# Substitutions in a minibinder against UPF0201 protein AKJ49_01185

The target is UPF0201 protein AKJ49_01185, from candidate division MSBL1.

Target sequence: MKMEIKVKTKIHPSEDVEKVIESVENIFPSIDFNIDDDFLKGKSEELKSLENFRNKLGLQAIRDSARRELKKGSSRNKIRFSLNKQAAMVDKISFSHGETPLGPIRVSIESEDPEELINYLAPSKKEKSS

Starting binder sequence: NEEELKYLEKKFFDLMFEFKSNPKGSLEEFEKEFDEIATELAKFYLESDDEEFKKELLKLFDDMSKQEDEFIKEYEEKNQ

Predicted complex (target, then binder):
Amino acid sequence: MKMEIKVKTKIHPSEDVEKVIESVENIFPSIDFNIDDDFLKGKSEELKSLENFRNKLGLQAIRDSARRELKKGSSRNKIRFSLNKQAAMVDKISFSHGETPLGPIRVSIESEDPEELINYLAPSKKEKSS
Amino acid sequence: NEEELKYLEKKFFDLMFEFKSNPKGSLEEFEKEFDEIATELAKFYLESDDEEFKKELLKLFDDMSKQEDEFIKEYEEKNQ
């Protein structure tokens, strides 16, 4: 399954830089993140970079919410969604909607088959048994 | 501590009550309010040195996340 993930979040002046780094590393530990101006950015072409994210969706029992968010953010060759940065700081996935004061973690995934990738990340019990 | 935990529990209860009582309400508004509660919970966690309180916050977060997941599933089944 071929894909490229890009992860980006703004580091606001009032934020602890180490906590912002921890937020993205908690969710995507295999991605190397670098600071570019006031943004923390990372990317990967390896499907393994999504393994921790996938596992957390299962552990937190939020696969149905995740499928909705991933489908809502999907287009022909992209999946885009946002995560709550503060929840990520405490090692939890929560999808972000709208305008938070310190901004979200923004995720963009390029994929030739977004539906196949969504099914990999957030499998449903019915699809697994069928 | 106890007061902060009860505050979050009440806020989440009020959110669920409001949106379950009005099933045609905007799912986007529900998700936005949930996002705000999650942010406050994380803030209390990060500011505390009380490990038992932090454990209770994460348990509450998991409970809230599971209930949100079930609510969104039910909402979509009713409003498709």
């Amino acid at each position: 399954m071929k894909m490229e993930i890009k992860v980006k979040t703004k580091i606001h002046p009032s934020e602890d830089v180490e906590k912002v780094i921890e937020s993205v590393e908690n969710i995507f530990p295999s991605i190397d993140f670098n600071i570019d101006d006031d943004f923390l950015k990372g990317k990967s072409e390896e499907l393994k970079s999504l393994e921790n994210f996938r596992n957390k969706l299962g552990l937190q029992a939020i696969r149905d919410s995740a499928r909705r968010e991933l489908k809502k953010g999907s287009s022909r060759n992209k999946i885009r969604f946002s995560l709550n940065k503060q929840a990520a700081m405490v090692d939890k996935i929560s999808f972000s909607h709208g305008e938070t004061p310190l901004g979200p973690i923004r995720v963009s995934i390029e994929s030739e088959d977004p539906e196949e990738l969504i099914n990999y990340l957030a499998p449903s019990k019915k699809e697994k048994s069928s | 501590n106890e007061e902060e935990l009860k505050y979050l529990e009440k806020k989440f209860f009020d959110l669920m009550f409001e949106f379950k009582s009005n099933p045609k309400g905007s799912l986007e508004e529900f998700e936005k309010e949930f996002d705000e509660i999650a942010t406050e919970l994380a803030k209390f966690y990060l500011e505390s040195d009380d490990e038992e309180f932090k454990k209770e916050l994460l348990k509450l977060f998991d409970d809230m996340s599971k209930q949100e997941d079930e609510f969104i599933k039910e909402y979509e089944e009713k409003n498709q």

Every structure and outcome described here is computed, and none comes from a measurement.

1. The binder substitutions A42→L + D69→K + K73→A are predicted to be strongly deleterious relative to the parent, meaning the best design so far, here the starting sequence. In the parent, A42 rests against target Q86 and V90, K73 lies along target D64, and D69 hydrogen-bonds to the backbone of target D64 and S65. Lysine cannot accept hydrogen bonds as aspartate does, which may contribute. The mutant cannot be placed reliably on the target, however, so its contacts are unknown.

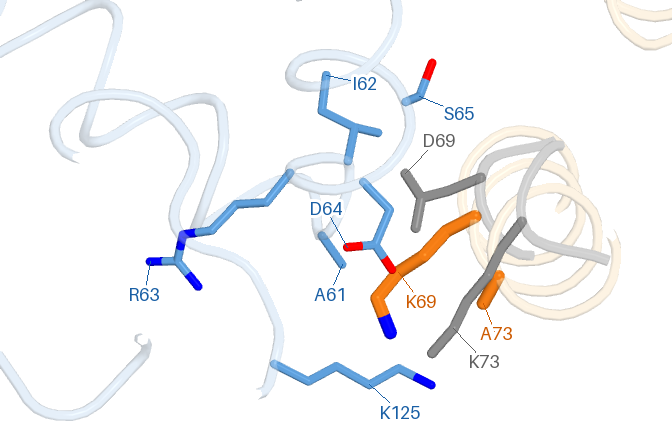
D69→K and K73→A near target I62, D64 and S65, with old side chains in gray, new ones in orange and target residues in blue. The close-ups each come from a single predicted structure, whose polar contacts are dashed; the text follows the consensus of the predictions, so the two can differ.

2. With A38→L + Y45→W + L58→E, computed binding goes down. Binder position 38 stays marginal, and W45 meets target V90 as the tyrosine did. E58 keeps the leucine's contact with target K92 but loses V90 and forms no salt bridge. Binder A42 also loses target V90, so poorer coverage of that nonpolar side chain is a plausible cost.

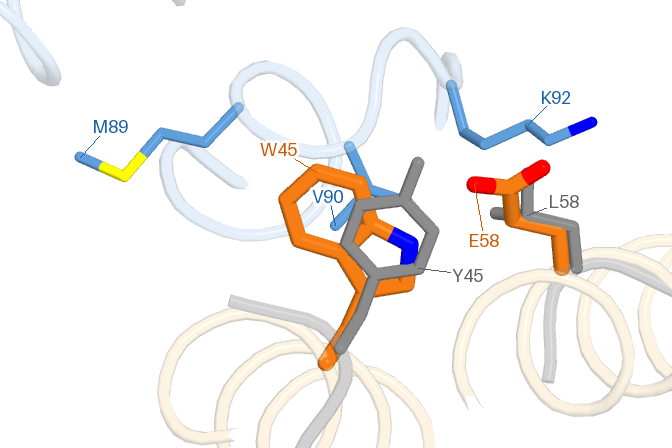
L58→E and Y45→W beside target M89, V90 and K92.

3. L27→F + A38→S + K73→I is computed to be highly unfavorable. The parent's L27 touches target R68, and its K73 places a positive charge near target D64. Removing that charge or enlarging residue 27 could each do harm, but there is no dependable model of the complex to distinguish them.

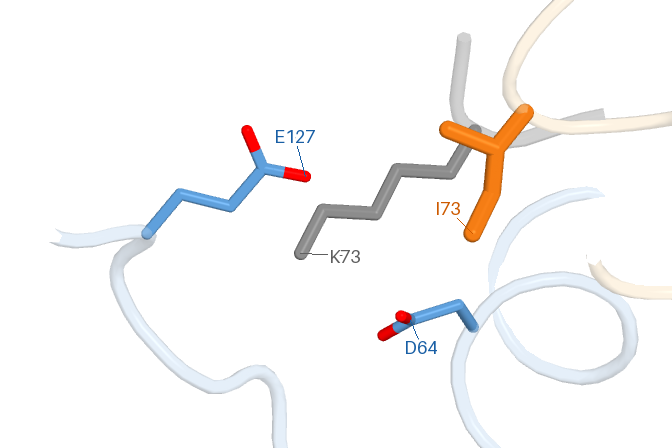
K73→I with target D64 and E127.

4. For K66→L + D69→R + K73→M, computed binding drops sharply. Binder R69 replaces a close approach of like charges with a salt bridge to target D64 and bonds to the backbone of target A61. It gives up the hydrogen bonds to target D64 and S65, which may be worth more than the new charge pair. Binder M73 still touches target D64 but carries no charge, and L66 makes no lasting contact.

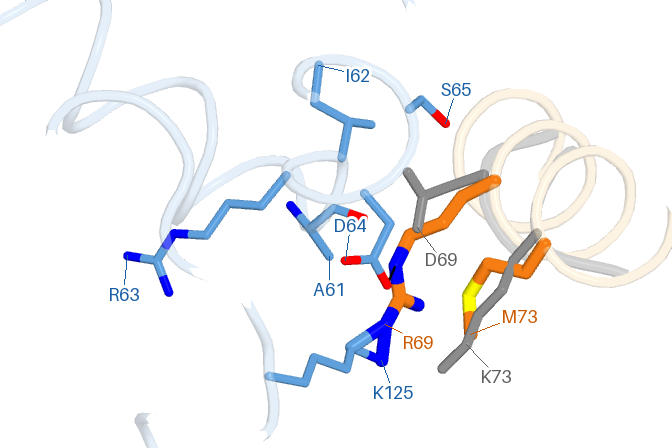
D69→R and K73→M near target A61, D64 and S65.

5. L58→M + D62→S + D69→E is predicted to be deleterious. Binder E69 preserves the aspartate's hydrogen bonds, whereas M58 loses target V90 and S62 loses the salt bridge to target K92. These two losses are the more visible explanation, although a cost from the longer side chain at 69 cannot be excluded.

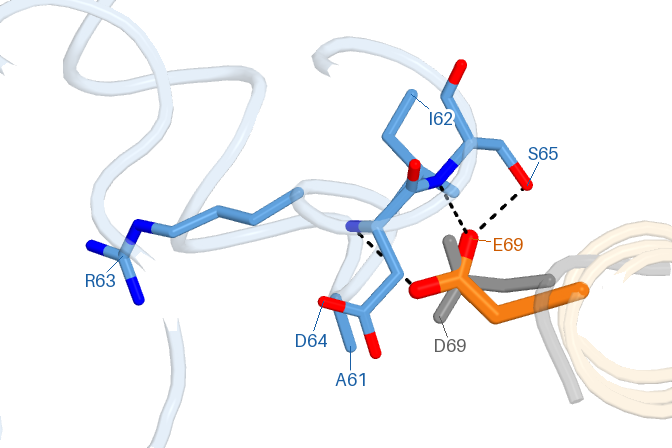
D69→E alongside target I62, D64 and S65.

6. The mutant L27→Q + F61→Q + E76→Q is computed to be very unfavorable. In the parent, F61 lies against target A87, K92 and S94, while L27 and E76 both meet target R68, the latter through a salt bridge. The glutamines remove nonpolar surface and a charge together. Either could matter, and the mutant's binding mode is too uncertain to say which.

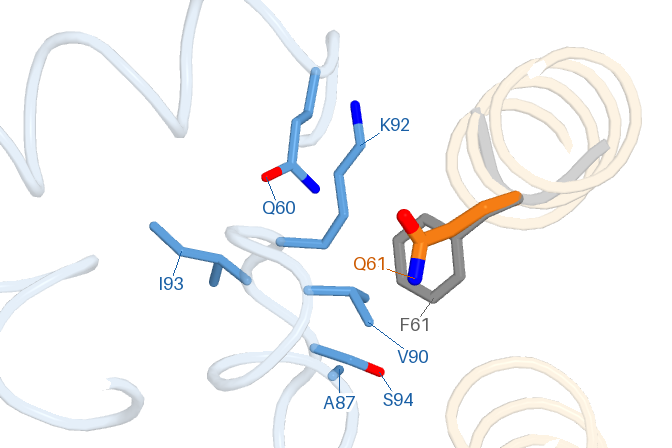
F61→Q, laid onto the parent's pose, among target A87, K92 and S94.

7. E31→Q + A42→E + E68→D sends computed binding far down. The parent's E31 forms salt bridges with target R68 and K72, which glutamine cannot do, and its E68 only grazes target S65. A glutamate at binder position 42 would also bring a charge up against nonpolar target V90. These are inferences from the parent, since the mutant has no trustworthy placement.

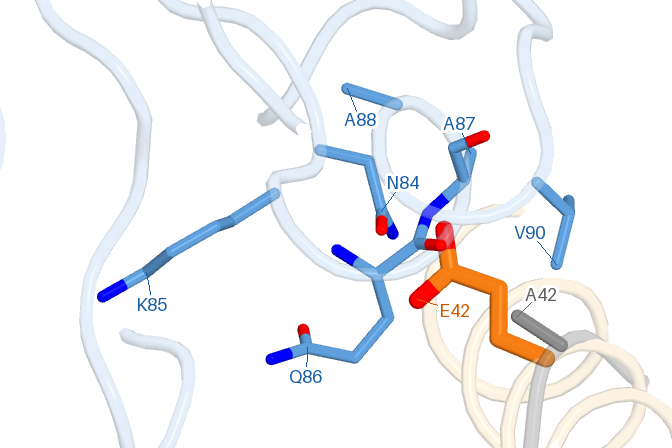
A42→E, superimposed on the parent's pose, near target Q86, A87 and V90.

8. D35→N + Y45→E + E76→Q is predicted to be severely deleterious. The parent uses D35 to hydrogen-bond with target N84, S96 and the H97 backbone, Y45 to cover target V90, and E76 to pair with target R68. Separate parts of the interface thus change at once, and the modelled complex is too uncertain to locate the damage.

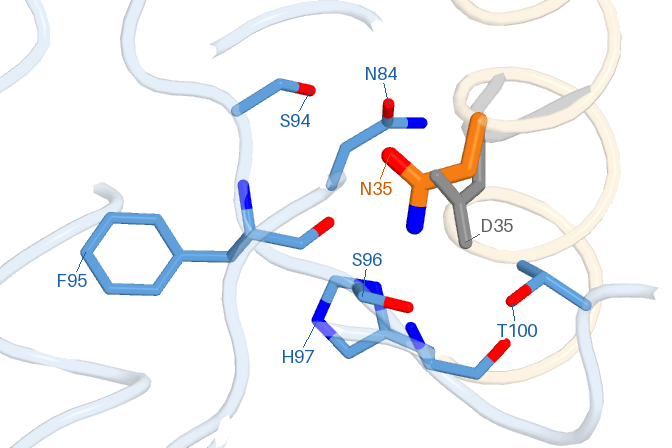
D35→N, overlaid on the parent's pose, with target N84, S96 and H97.

9. With D35→N + K66→V + E76→Y, computed binding falls steeply. Binder N35 keeps a backbone hydrogen bond to target N84 but trades target S96 and H97 for S94, and V66 remains peripheral. Y76 touches target R68 without the former salt bridge, and binder D69 loses a hydrogen bond to target S65. Every removal of the charge at 76 so far accompanies a large loss, suggesting that it matters, though it never changes alone.

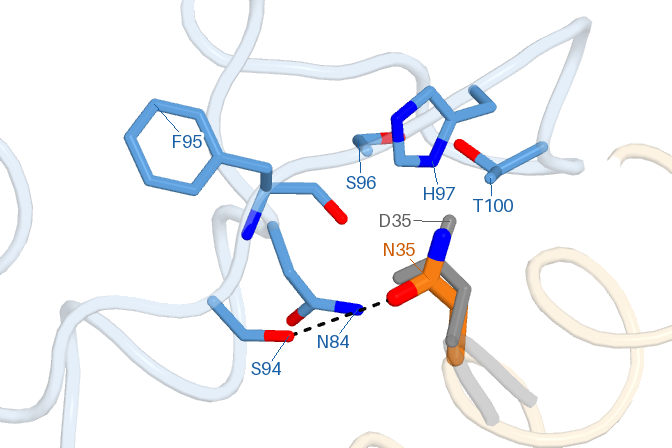
D35→N beside target N84, S94, S96 and H97.

10. E31→Y + D35→Y + A42→I is computed to be strongly unfavorable. All three new side chains reach the target: Y31 meets its H97, Y35 its N84, S96 and T100, and I42 its Q86, A87 and V90. Yet the salt bridges from binder position 31 and the hydrogen bonds from 35 are gone. Bulk appears to be a poor replacement for polar pairing on this part of the surface.

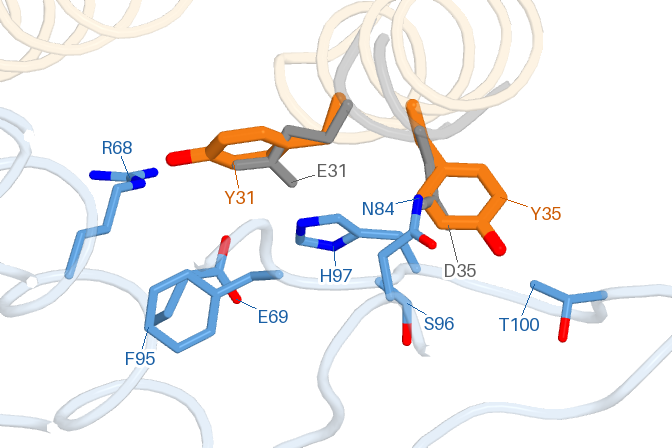
D35→Y and E31→Y near target R68, N84, S96 and H97.

11. A42→F + L46→F + S65→Q is predicted to be beneficial. Binder F42 adds target A87 to the alanine's contacts, and F46 adds target Q86 while keeping M89 and V90. Where the serine scarcely reached, binder Q65 lies against target I62 and hydrogen-bonds to target Q60 and the I93 backbone. Binder D35 loses its hydrogen bonds to target N84 and S96, so these seem dispensable. The gain may come from the rings, the glutamine or both, and all three substitutions pass into the new parent.

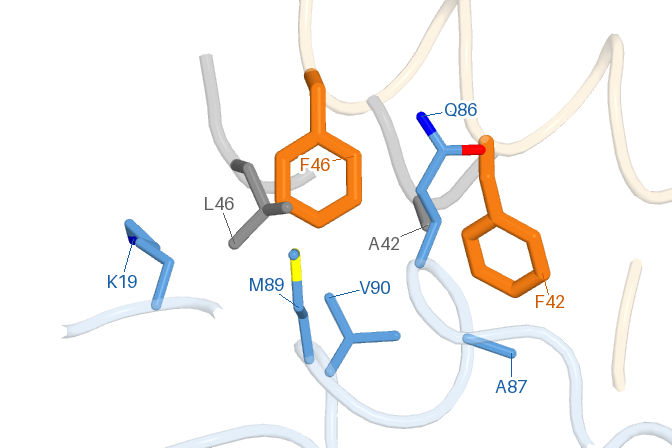
A42→F and L46→F against target Q86, A87, M89 and V90.

12. With E28→D + D35→S + K73→R, computed binding goes up. Binder D28 forms salt bridges with both target R68 and K72, where the glutamate paired only with R68. S35 retains the hydrogen bond to the backbone of target H97, a residue that binder K32 now also touches. R73 adds a salt bridge to its contact with target D64. Better charge pairing is a reasonable reading, though no substitution is isolated. This mutant becomes the parent.

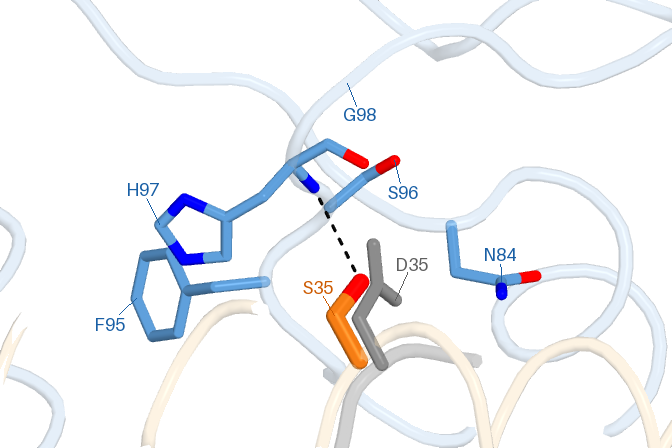
D35→S next to target N84, S96 and H97.

13. E31→K + R73→G + E76→K is predicted to be highly deleterious. Binder K31 finds a salt bridge to target E69 and a hydrogen bond to target S65, but abandons target R68 and K72. K76 loses target R68 as well, and G73 has no side chain to pair with target D64. The new charge pair apparently cannot repay those losses, and glycine may also destabilize the binder's helix.

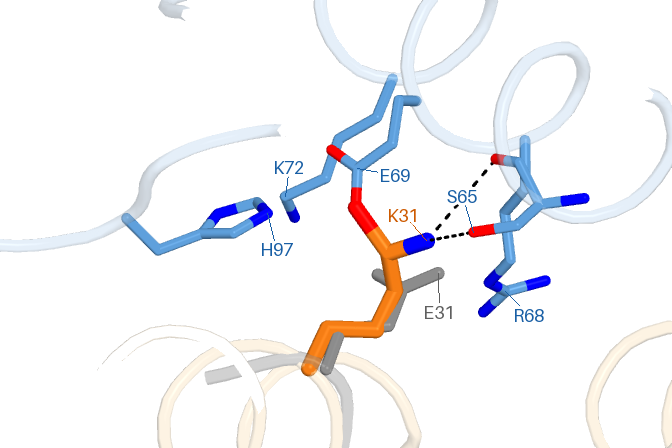
E31→K among target S65, R68, E69 and K72.

14. For F42→M + F46→N + D69→Y, computed binding goes down by a wide margin. Binder M42 still covers target A87 and V90, but N46 only skims the residues that the phenylalanine contacted. Y69 leans on target S65 with none of the aspartate's hydrogen bonds. As in mutant 4, a large residue at 69 gives up the backbone of target D64 and S65, a likely part of the cost.

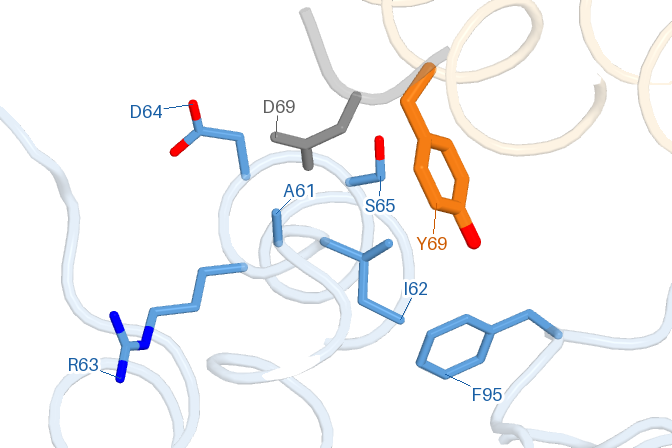
D69→Y near target I62, D64, S65 and F95.

15. K20→Y + A38→V + T39→N is predicted to be neutral. Binder position 20 has no persistent target contact before or after, and 38 remains at the fringe. N39 gains a hydrogen bond to target N84, while binder E31 and K32 lose packing against target R68 and H97, respectively. These small changes may offset one another, and the parent is retained.

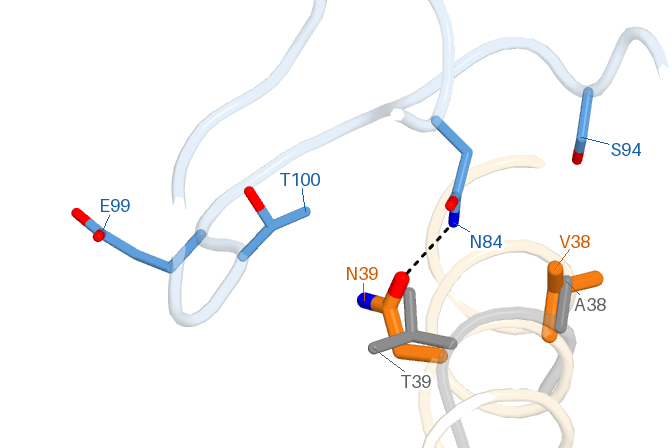
T39→N and A38→V with target N84, S94 and T100.

16. Y45→D + D62→Y + D69→T is computed to be unfavorable. Binder D45 hardly reaches target V90, and F46 loses that residue too. Y62 gives up the salt bridge to target K92. T69 still hydrogen-bonds to target S65, but no longer to the backbone there. Any of these losses could account for the decline.

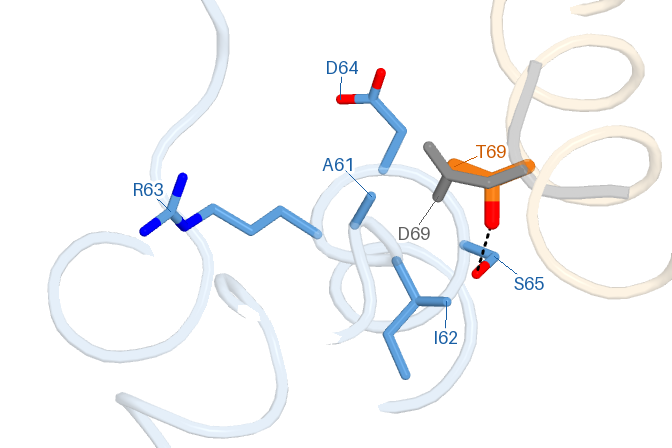
D69→T beside target I62, D64 and S65.

17. T39→D + F46→A + D69→S leaves computed binding about unchanged. Binder S69 keeps hydrogen bonds to target S65 and its backbone while removing the like charge near target D64. A46 loses most of the phenylalanine's contacts, but D39 bonds to target N84 and touches target T100, and binder E68 gains a bond to target S65. Either the gains compensate or the ring at 46 contributes less than its contacts suggest. The substitutions are not carried forward.

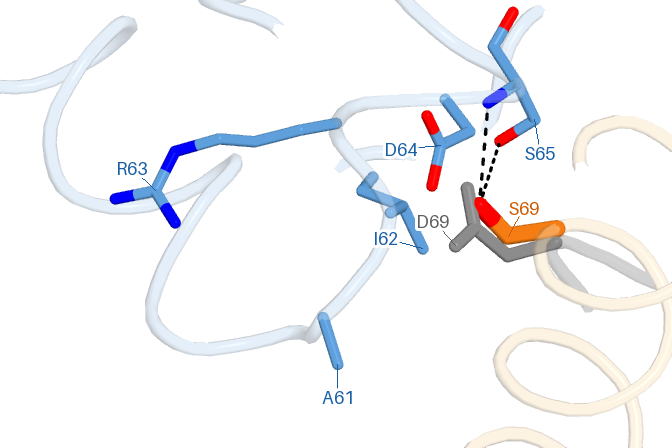
D69→S alongside target I62, D64 and S65.

The best design overall is mutant 12, which carries E28→D + D35→S + A42→F + L46→F + S65→Q + K73→R. Its predicted binding is far better than that of the starting design, and its interface is modelled with confidence.

Final binder sequence: NEEELKYLEKKFFDLMFEFKSNPKGSLDEFEKEFSEIATELFKFYFESDDEEFKKELLKLFDDMQKQEDEFIREYEEKNQ

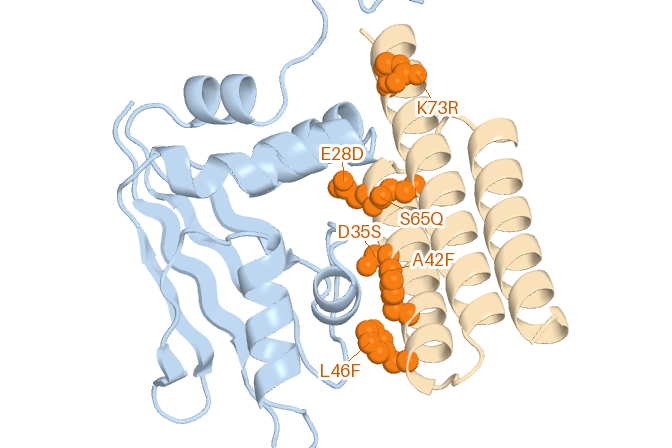
The whole final complex, with the target in pale blue, the binder in pale orange and the side chains that differ from the start as orange spheres.

The predictions favor a binder whose second and third helices combine matched charges, backbone hydrogen bonds and a patch of nonpolar packing. Because substitutions always come in groups, each positional preference is an inference. For charge, the favored pattern is acidic residues at binder positions 28, 31 and 76 facing target R68, with the first two also reaching K72. Aspartate at 62 pairs with target K92, and arginine at 73 with target D64.

For hydrogen bonding, the predictions favor a small polar residue, aspartate or serine, at binder position 69 to meet the backbone at target S65. Serine at 35 suits the backbone of target H97, and glutamine at 65 is long enough to reach target Q60 and I93. For packing, they favor binder F42, Y45 and F46 around target V90, though alanine at 46 is tolerated in one combination. Binder F61 lies against target K92 and S94, and binder L27 and I72 against target R68.

The changes to avoid, as far as the predictions show, are removing or reversing the charges at binder positions 31, 62, 73 and 76, putting a bulky or basic residue at 69, using asparagine or tyrosine at 35, and bringing acids toward target V90 from positions 42, 45 or 58. In these models, a new salt bridge is no assurance of a gain when it displaces existing hydrogen bonds or charge pairs.